Biochemist: The target is a DUF3558 domain-containing protein from Dactylosporangium, possibly just one domain of it, and the starting design is a 78-residue minibinder.

Target: MTLRTAVLSASVLLALAGCGDDPSGQAQQAETKRNGGLYDAVDVCGLATDDQLKAALGEAPGTKERRDTDSLKACAVDGASGDFYLFMVLVRPSMGAAQQVAYDKNAAKDAKSIDATTFSSVSDGEAHVETANGELVVRVSLVYYQDGGSITDGPAVVGRLHTLLGAITRKT

Starting design: MEELEKAFEKALEIAEKEGDIESLKIAIILYIILKKLLKKTDSEKLKEIYRRVFRFIEIMFYDYKVQGKDEEILKILQ

Computed backbone of the complex, before any changes:
Amino acid sequence: MTLRTAVLSASVLLALAGCGDDPSGQAQQAETKRNGGLYDAVDVCGLATDDQLKAALGEAPGTKERRDTDSLKACAVDGASGDFYLFMVLVRPSMGAAQQVAYDKNAAKDAKSIDATTFSSVSDGEAHVETANGELVVRVSLVYYQDGGSITDGPAVVGRLHTLLGAITRKT
Amino acid sequence: MEELEKAFEKALEIAEKEGDIESLKIAIILYIILKKLLKKTDSEKLKEIYRRVFRFIEIMFYDYKVQGKDEEILKILQ
């Protein structure tokens, strides 16, 4: 569920209860890396260099904002243009990392598997790549602030986000 | 205009600090108001506040999703 979509239509993007059968989730019951202790102390804004952020954004990074909640740790990084931001998120989900990724993939628009634990999604105002790594879900998104902002070269944006995802994953 | 900007910024600071369902409701109201105001005015400070409100709401939506609390979001949007 994104903010823009939520204002226009609430029911389309919310995956209620997560009770659906998801065949892709079954293939992702691999061995779980124990990295929950890293999660407790991590600052997501410190997991990528400015060069890595620039590569993912396609422009110079601007303001970084660390945002942690009870359930996730995140960093939002503005592009210098002010038109979009990178959203980097780590989650230790209650349903388990592999199951959360499978659930998210089933709910995502135009989801495409990259590998057994990783998928991408591209919609009109957002692209993201998400993976399970041990106990954690790692997600990187490029999100446009304005209506009509669009991802015109989805594969290129996904490639840049996947590279950043890899860099973050190596540190978790 | 400066007074209005300060009021919006203060409201957002309070919402971000509390971080509960009522704060999310307030943030959504701020988002709607800021979207309308930015059609009529060209304030860089209001644009910054808008982007902060946008990010706060997106983070909260995802936070609720990973907690399995999607139905609480639906109630707010109705």
């Amino acid at each position: 569920m994104t903010l823009r979509t939520a204002v226009l239509s609430a029911s389309v993007l919310l995956a209620l209860a997560g009770c659906g059968d998801d065949p892709s989730g079954q293939a992702q019951q691999a061995e779980t890396k124990r990295n929950g202790g890293l999660y407790d102390a991590v600052d997501v804004c410190g997991l990528a260099t400015d060069d890595q952020l620039k590569a993912a954004l396609g422009e110079a990074p601007g303001t970084k904002e660390r945002r942690d909640t009870d359930s996730l740790k995140a960093c939002a990084v503005d592009g210098a243009s002010g038109d979009f931001y990178l959203f980097m998120v780590l989650v230790r989900p209650s349903m388990g990392a592999a199951q959360q990724v499978a659930y998210d993939k089933n709910a995502a628009k135009d989801a495409k598997s990259i590998d057994a634990t990783t998928f991408s999604s591209v919609s009109d105002g957002e692209a993201h790549v998400e993976t399970a790594n041990g106990e954690l879900v790692v997600r990187v998104s490029l999100v446009y602030y304005q209506d009509g902002g669009s991802i015109t070269d989805g594969p290129a944006v996904v490639g840049r986000l996947h590279t950043l995802l890899g860099a973050i994953t190596r540190k978790t | 205009m400066e007074e209005l900007e300060k009021a919006f910024e203060k409201a957002l600071e309070i919402a971000e600090k509390e971080g509960d369902i009522e704060s999310l409701k307030i943030a959504i109201i701020l988002y709607i108001i800021l979207k309308k105001l930015l059609k009529k005015t060209d304030s860089e400070k209001l644009k910054e506040i808008y982007r902060r409100v946008f990010r706060f709401i997106e983070i909260m939506f995802y936070d609720y999703k990973v907690q399995g609390k999607d139905e609480e979001i639906l109630k707010i949007l109705q």

How do they sit together?

Structural biologist: Nothing here has been made or assayed; all structures and outcomes are computed. The binder's third helix lies across the target's strands, running from target Y85 and Y145 toward L72 and V91. The binder's second and fourth helices also meet the target's N-terminal stretch.

Biochemist: The first round combines R55→A, F56→A and E58→D in the third helix. What happens?

Structural biologist: The variant is expected to be a much weaker binder. Binder R55 forms salt bridges with target E65 and D78 and a hydrogen bond to Y145; alanine keeps only a contact with Y85. Position 56 grazes target R67 either way, while D58 trades target T2 and L3 for a hydrogen bond to Y85. The lost salt bridges are a plausible cause, though not an isolated one.

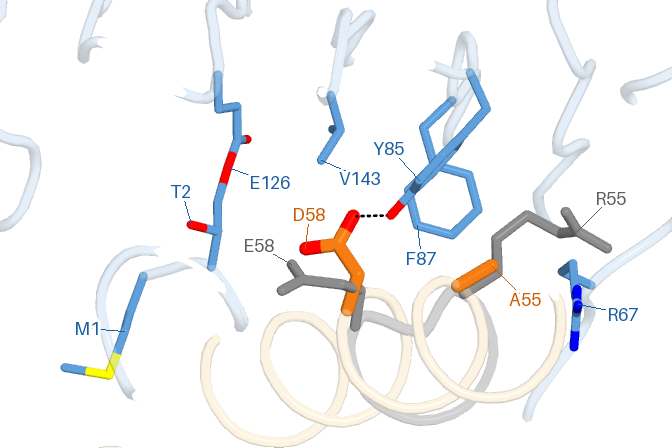
E58→D and R55→A near target R67, Y85 and E126, with old side chains gray, new ones orange and target residues blue. Dashes in these pictures mark polar contacts in a single prediction; only those that persist from model to model count as bonds in the text.

Biochemist: What about F54→L, in the same helix?

Structural biologist: It is predicted to impair binding. Phenylalanine nestles among target L3, Y85, V143 and Y145, whereas leucine reaches only Y145, apparently too small to span the patch.

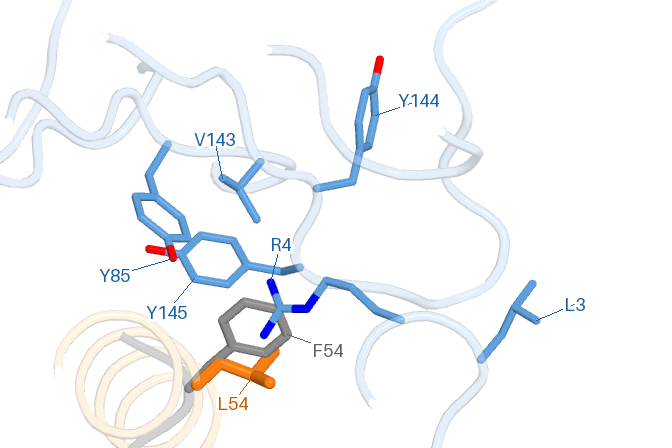
F54→L beside target L3, Y85, V143 and Y145.

Biochemist: And I57→T, F61→S and Q67→E together?

Structural biologist: That design is predicted to bind more weakly. Position 57 still meets target L3, and position 67 keeps its hydrogen bond to target S71. Serine, however, gives up the phenylalanine's contacts with target M1, T2, L3 and A6. Reduced nonpolar coverage may contribute, but the substitutions can't be separated.

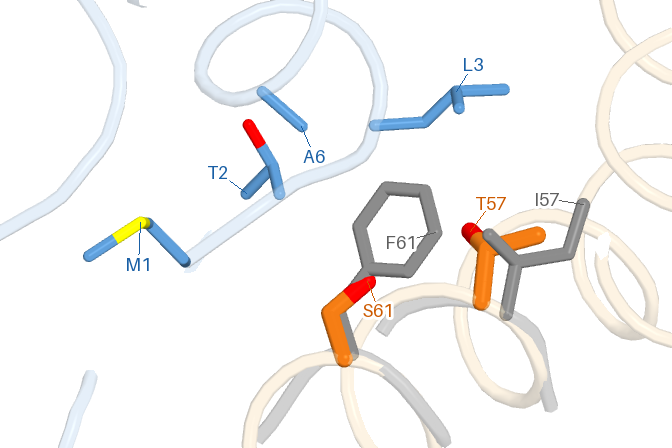
F61→S and I57→T near target M1, T2, L3 and A6.

Biochemist: How does a round with R55→N, F61→Y and D63→I fare?

Structural biologist: It is predicted to be severely damaging. No reliable placement emerges, so the new contacts are unknown. Asparagine lacks the arginine's charge, tyrosine adds a hydroxyl, and isoleucine cannot make the aspartate's hydrogen bonds to target T69 and S71. Any of these could matter.

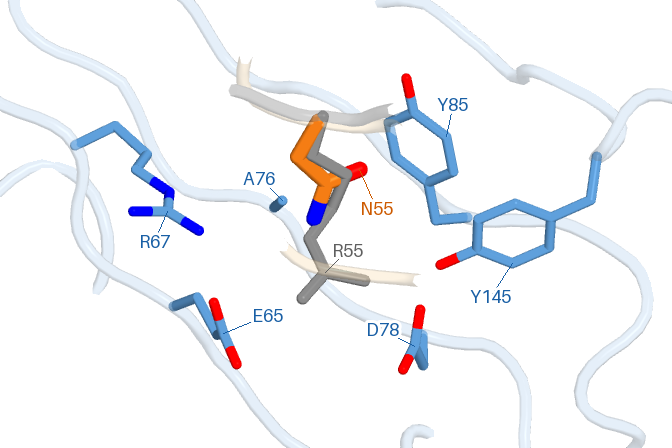
R55→N near target E65, D78, Y85 and Y145.

Biochemist: Next are R52→V in the third helix, with D70→M and E71→I in the fourth.

Structural biologist: These are predicted to diminish binding sharply, and the binder's position becomes uncertain. Binder R52 and E71 have no lasting target contacts, and D70 only brushes target Y103, so the contacts don't explain it. Replacing charged side chains with greasy ones might unsettle the binder itself.

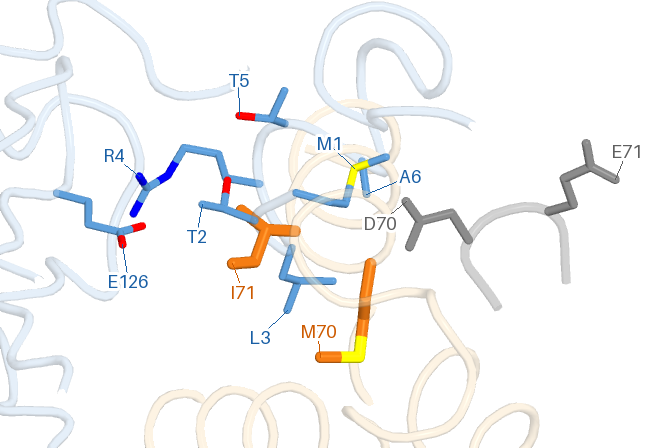
D70→M and E71→I, laid onto the earlier design's pose, with target M1 through A6 and E126.

Biochemist: What does F54→I do?

Structural biologist: Binding is predicted to be far weaker. Like leucine, isoleucine retains only target Y145, and here the binder adopts a different pose. A branched aliphatic group seems a poor stand-in for the broad ring.

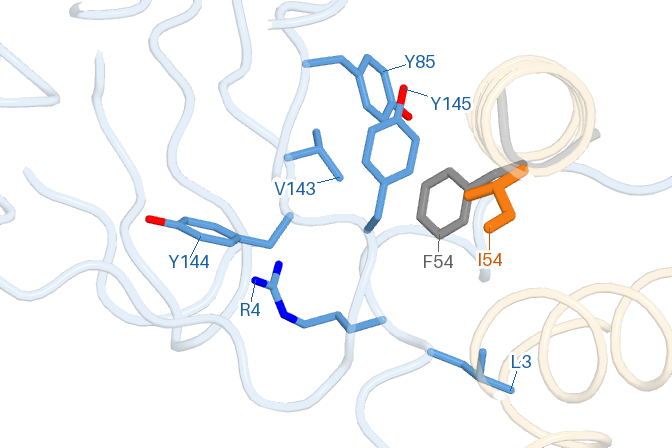
F54→I beside target L3, Y85, V143 and Y145.

Biochemist: And F61→I?

Structural biologist: That is predicted to be tolerated, with little change. Isoleucine merely skims target L3, so the ring's wider contacts with the target's N-terminus appear dispensable. The starting design remains the best design so far.

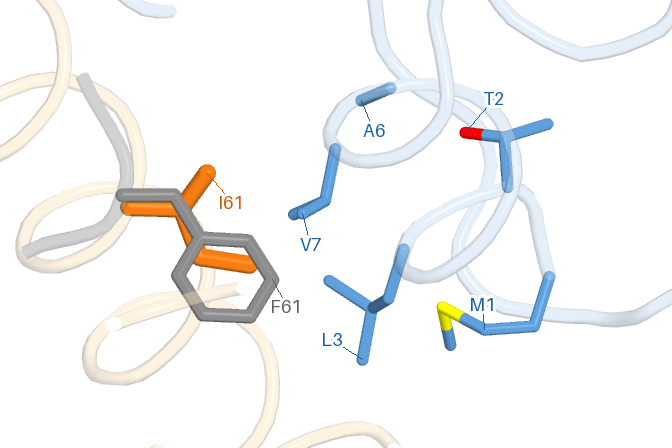
F61→I near target M1, T2, L3 and A6.

Biochemist: What comes of R55→S, D63→L and V66→F?

Structural biologist: Together they are predicted to impair binding greatly. There is no dependable pose to inspect. Serine cannot form the arginine's salt bridges, leucine lacks the aspartate's hydrogen-bonding group, and phenylalanine may crowd the spot where valine meets target V91. The blame can't be apportioned.

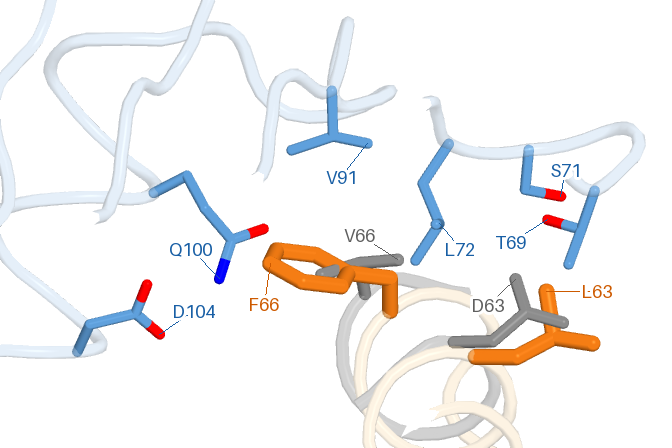
V66→F and D63→L near target T69, S71, L72 and V91.

Biochemist: How about F54→H, K65→Q and D70→P?

Structural biologist: This is expected to be a weaker binder. The pose shifts, and histidine hydrogen-bonds to target Y85 and the backbone of Y144 and Y145, but loses L3 and V143. Glutamine forfeits the lysine's salt bridge to target D104. Proline makes no persistent contact and could disturb the binder's fourth helix.

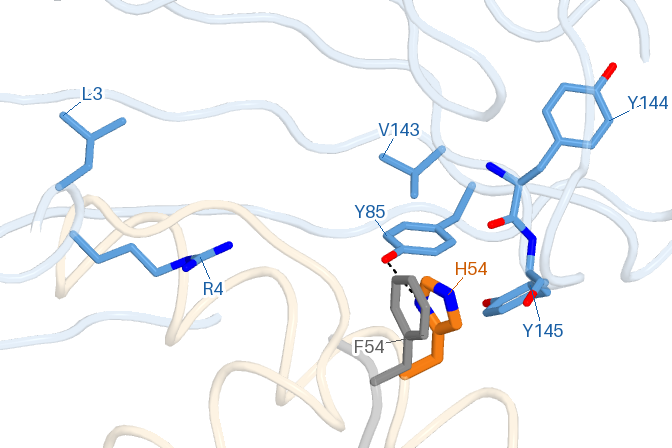
F54→H among target L3, Y85, V143, Y144 and Y145.

Biochemist: And F54→E alone?

Structural biologist: It is predicted to diminish binding. Glutamate keeps target Y145 and hydrogen-bonds to the backbone of Q146, but abandons L3, Y85 and V143. Binder R51 gains a salt bridge to target D147, yet polar gains apparently don't replace a large nonpolar ring here.

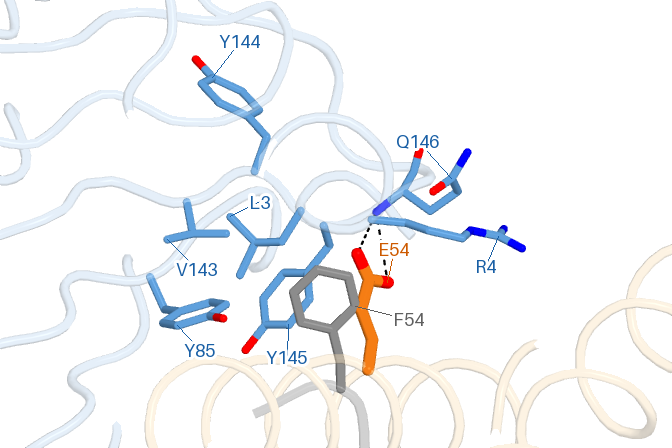
F54→E near target Y85, V143, Y145 and Q146.

Biochemist: What does D70→E do in the fourth helix?

Structural biologist: Predicted binding is essentially unchanged. The longer side chain reaches target L13 and hydrogen-bonds to Y103, which aspartate only brushes. These peripheral contacts seem to add little, and the substitution isn't kept.

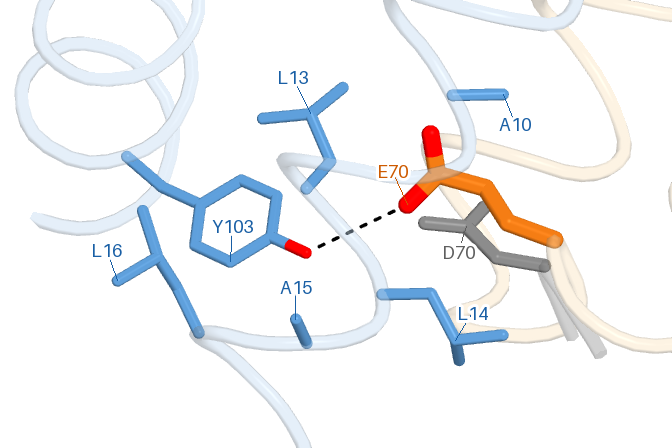
D70→E near target L13 and Y103.

Biochemist: Back in the third helix, what about I59→F?

Structural biologist: It is predicted to improve binding. Isoleucine touches target R67 and F87; phenylalanine keeps both and extends to T69, L72 and A74. Binder Y62 also gains contact with target F87. The larger ring probably fills space over the strands, and this becomes the best design so far.

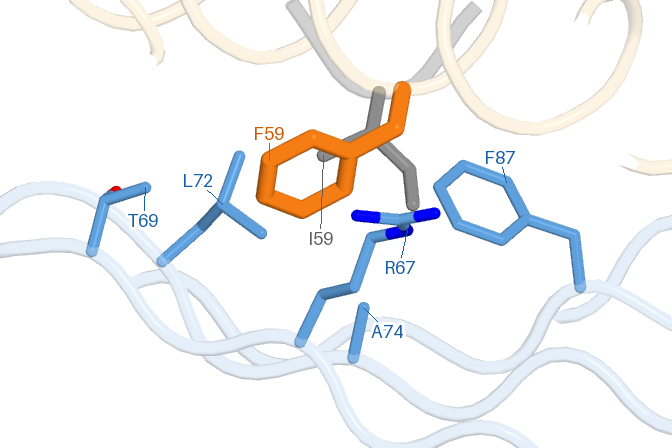
I59→F among target R67, T69, L72, A74 and F87.

Biochemist: On that background, how does K35→E in the second helix fare?

Structural biologist: It is predicted to be damaging. Lysine now rests against target Q146, while glutamate hardly reaches Q146 or T2. The pose shifts, and binder Y31 and Y50 lose their hydrogen bonds to Q146. A negative charge may be unwelcome near target D147, the lysine's salt-bridge partner in the starting design.

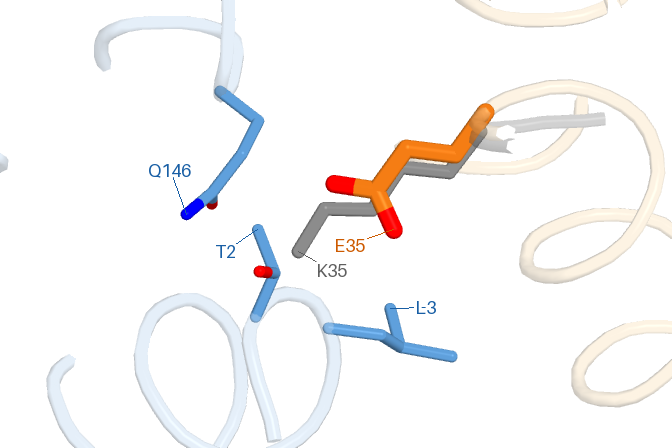
K35→E near target T2, L3 and Q146.

Biochemist: What about G19→M in a loop, with E58→H and D70→E?

Structural biologist: This design is predicted to bind more tightly. Methionine reaches target R67, where glycine has no steady contact. Binder E58 sits near the like-charged target E126; histidine instead hydrogen-bonds to E126 and Y85 and lies against F87 and V143. E70 just grazes target L16, and the pose shifts. Relieving repulsion is a plausible explanation, but histidine isn't tested alone. These substitutions all join F59 in the best design so far.

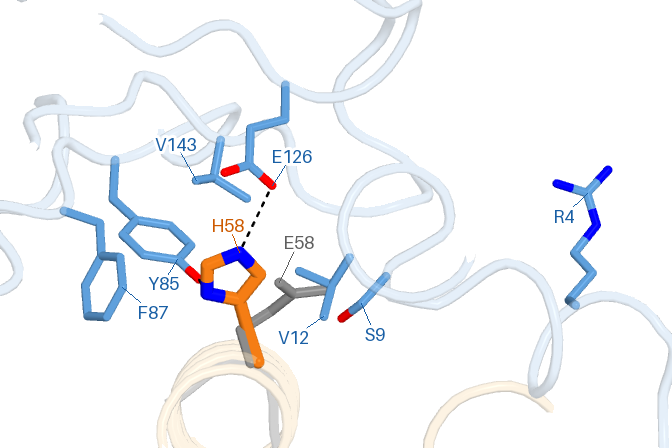
E58→H near target Y85, F87, E126 and V143.

Biochemist: And Y31→L and K40→E in the second helix, with K65→Y in the third?

Structural biologist: The combination is predicted to be tolerated, without clear gain, and isn't carried forward. Leucine loses the hydrogen bond to target Q146, and position 40 stays out of contact. Tyrosine replaces the lysine's salt bridge to target D104 with a hydrogen bond, also removing a positive charge near target R139. Binder H58 loses its bond to target E126. Gains and losses may cancel.

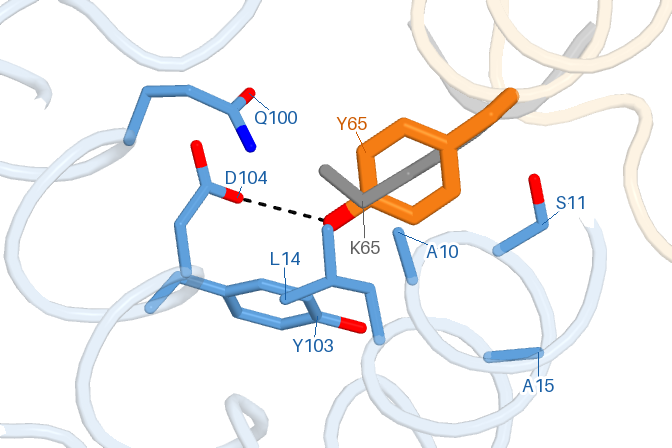
K65→Y near target Q100, Y103 and D104.

Biochemist: Which design comes out best overall?

Structural biologist: The one carrying G19→M, E58→H, I59→F and D70→E. It is expected to be a stronger binder than the start, and its interface is confidently modelled.

Final design: MEELEKAFEKALEIAEKEMDIESLKIAIILYIILKKLLKKTDSEKLKEIYRRVFRFIHFMFYDYKVQGKEEEILKILQ

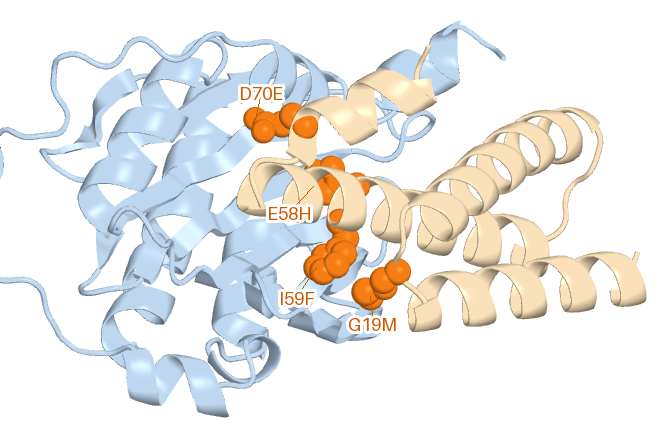
The final complex, with the target pale blue, the binder pale orange and side chains differing from the start as orange spheres.

Biochemist: So what does this target want from a binder?

Structural biologist: The predictions favor a third helix that lays large rings on the target's strands: F54 against target Y85, V143 and Y145, and F59 against L72, A74 and F87. Single substitutions support both. Binder Y62 and V66 extend that surface toward target V89 and V91.

Evidence from combined substitutions favors R55 facing target E65 and D78, D63 bonding to target T69, histidine rather than an acid at 58 near target E126, and perhaps M19 against target R67. Binder positions 61 and 65 look more permissive, and 70 accepts either acid. The predictions argue against smaller or polar residues at 54, glutamate at 35, and turning 52, 70 and 71 hydrophobic together.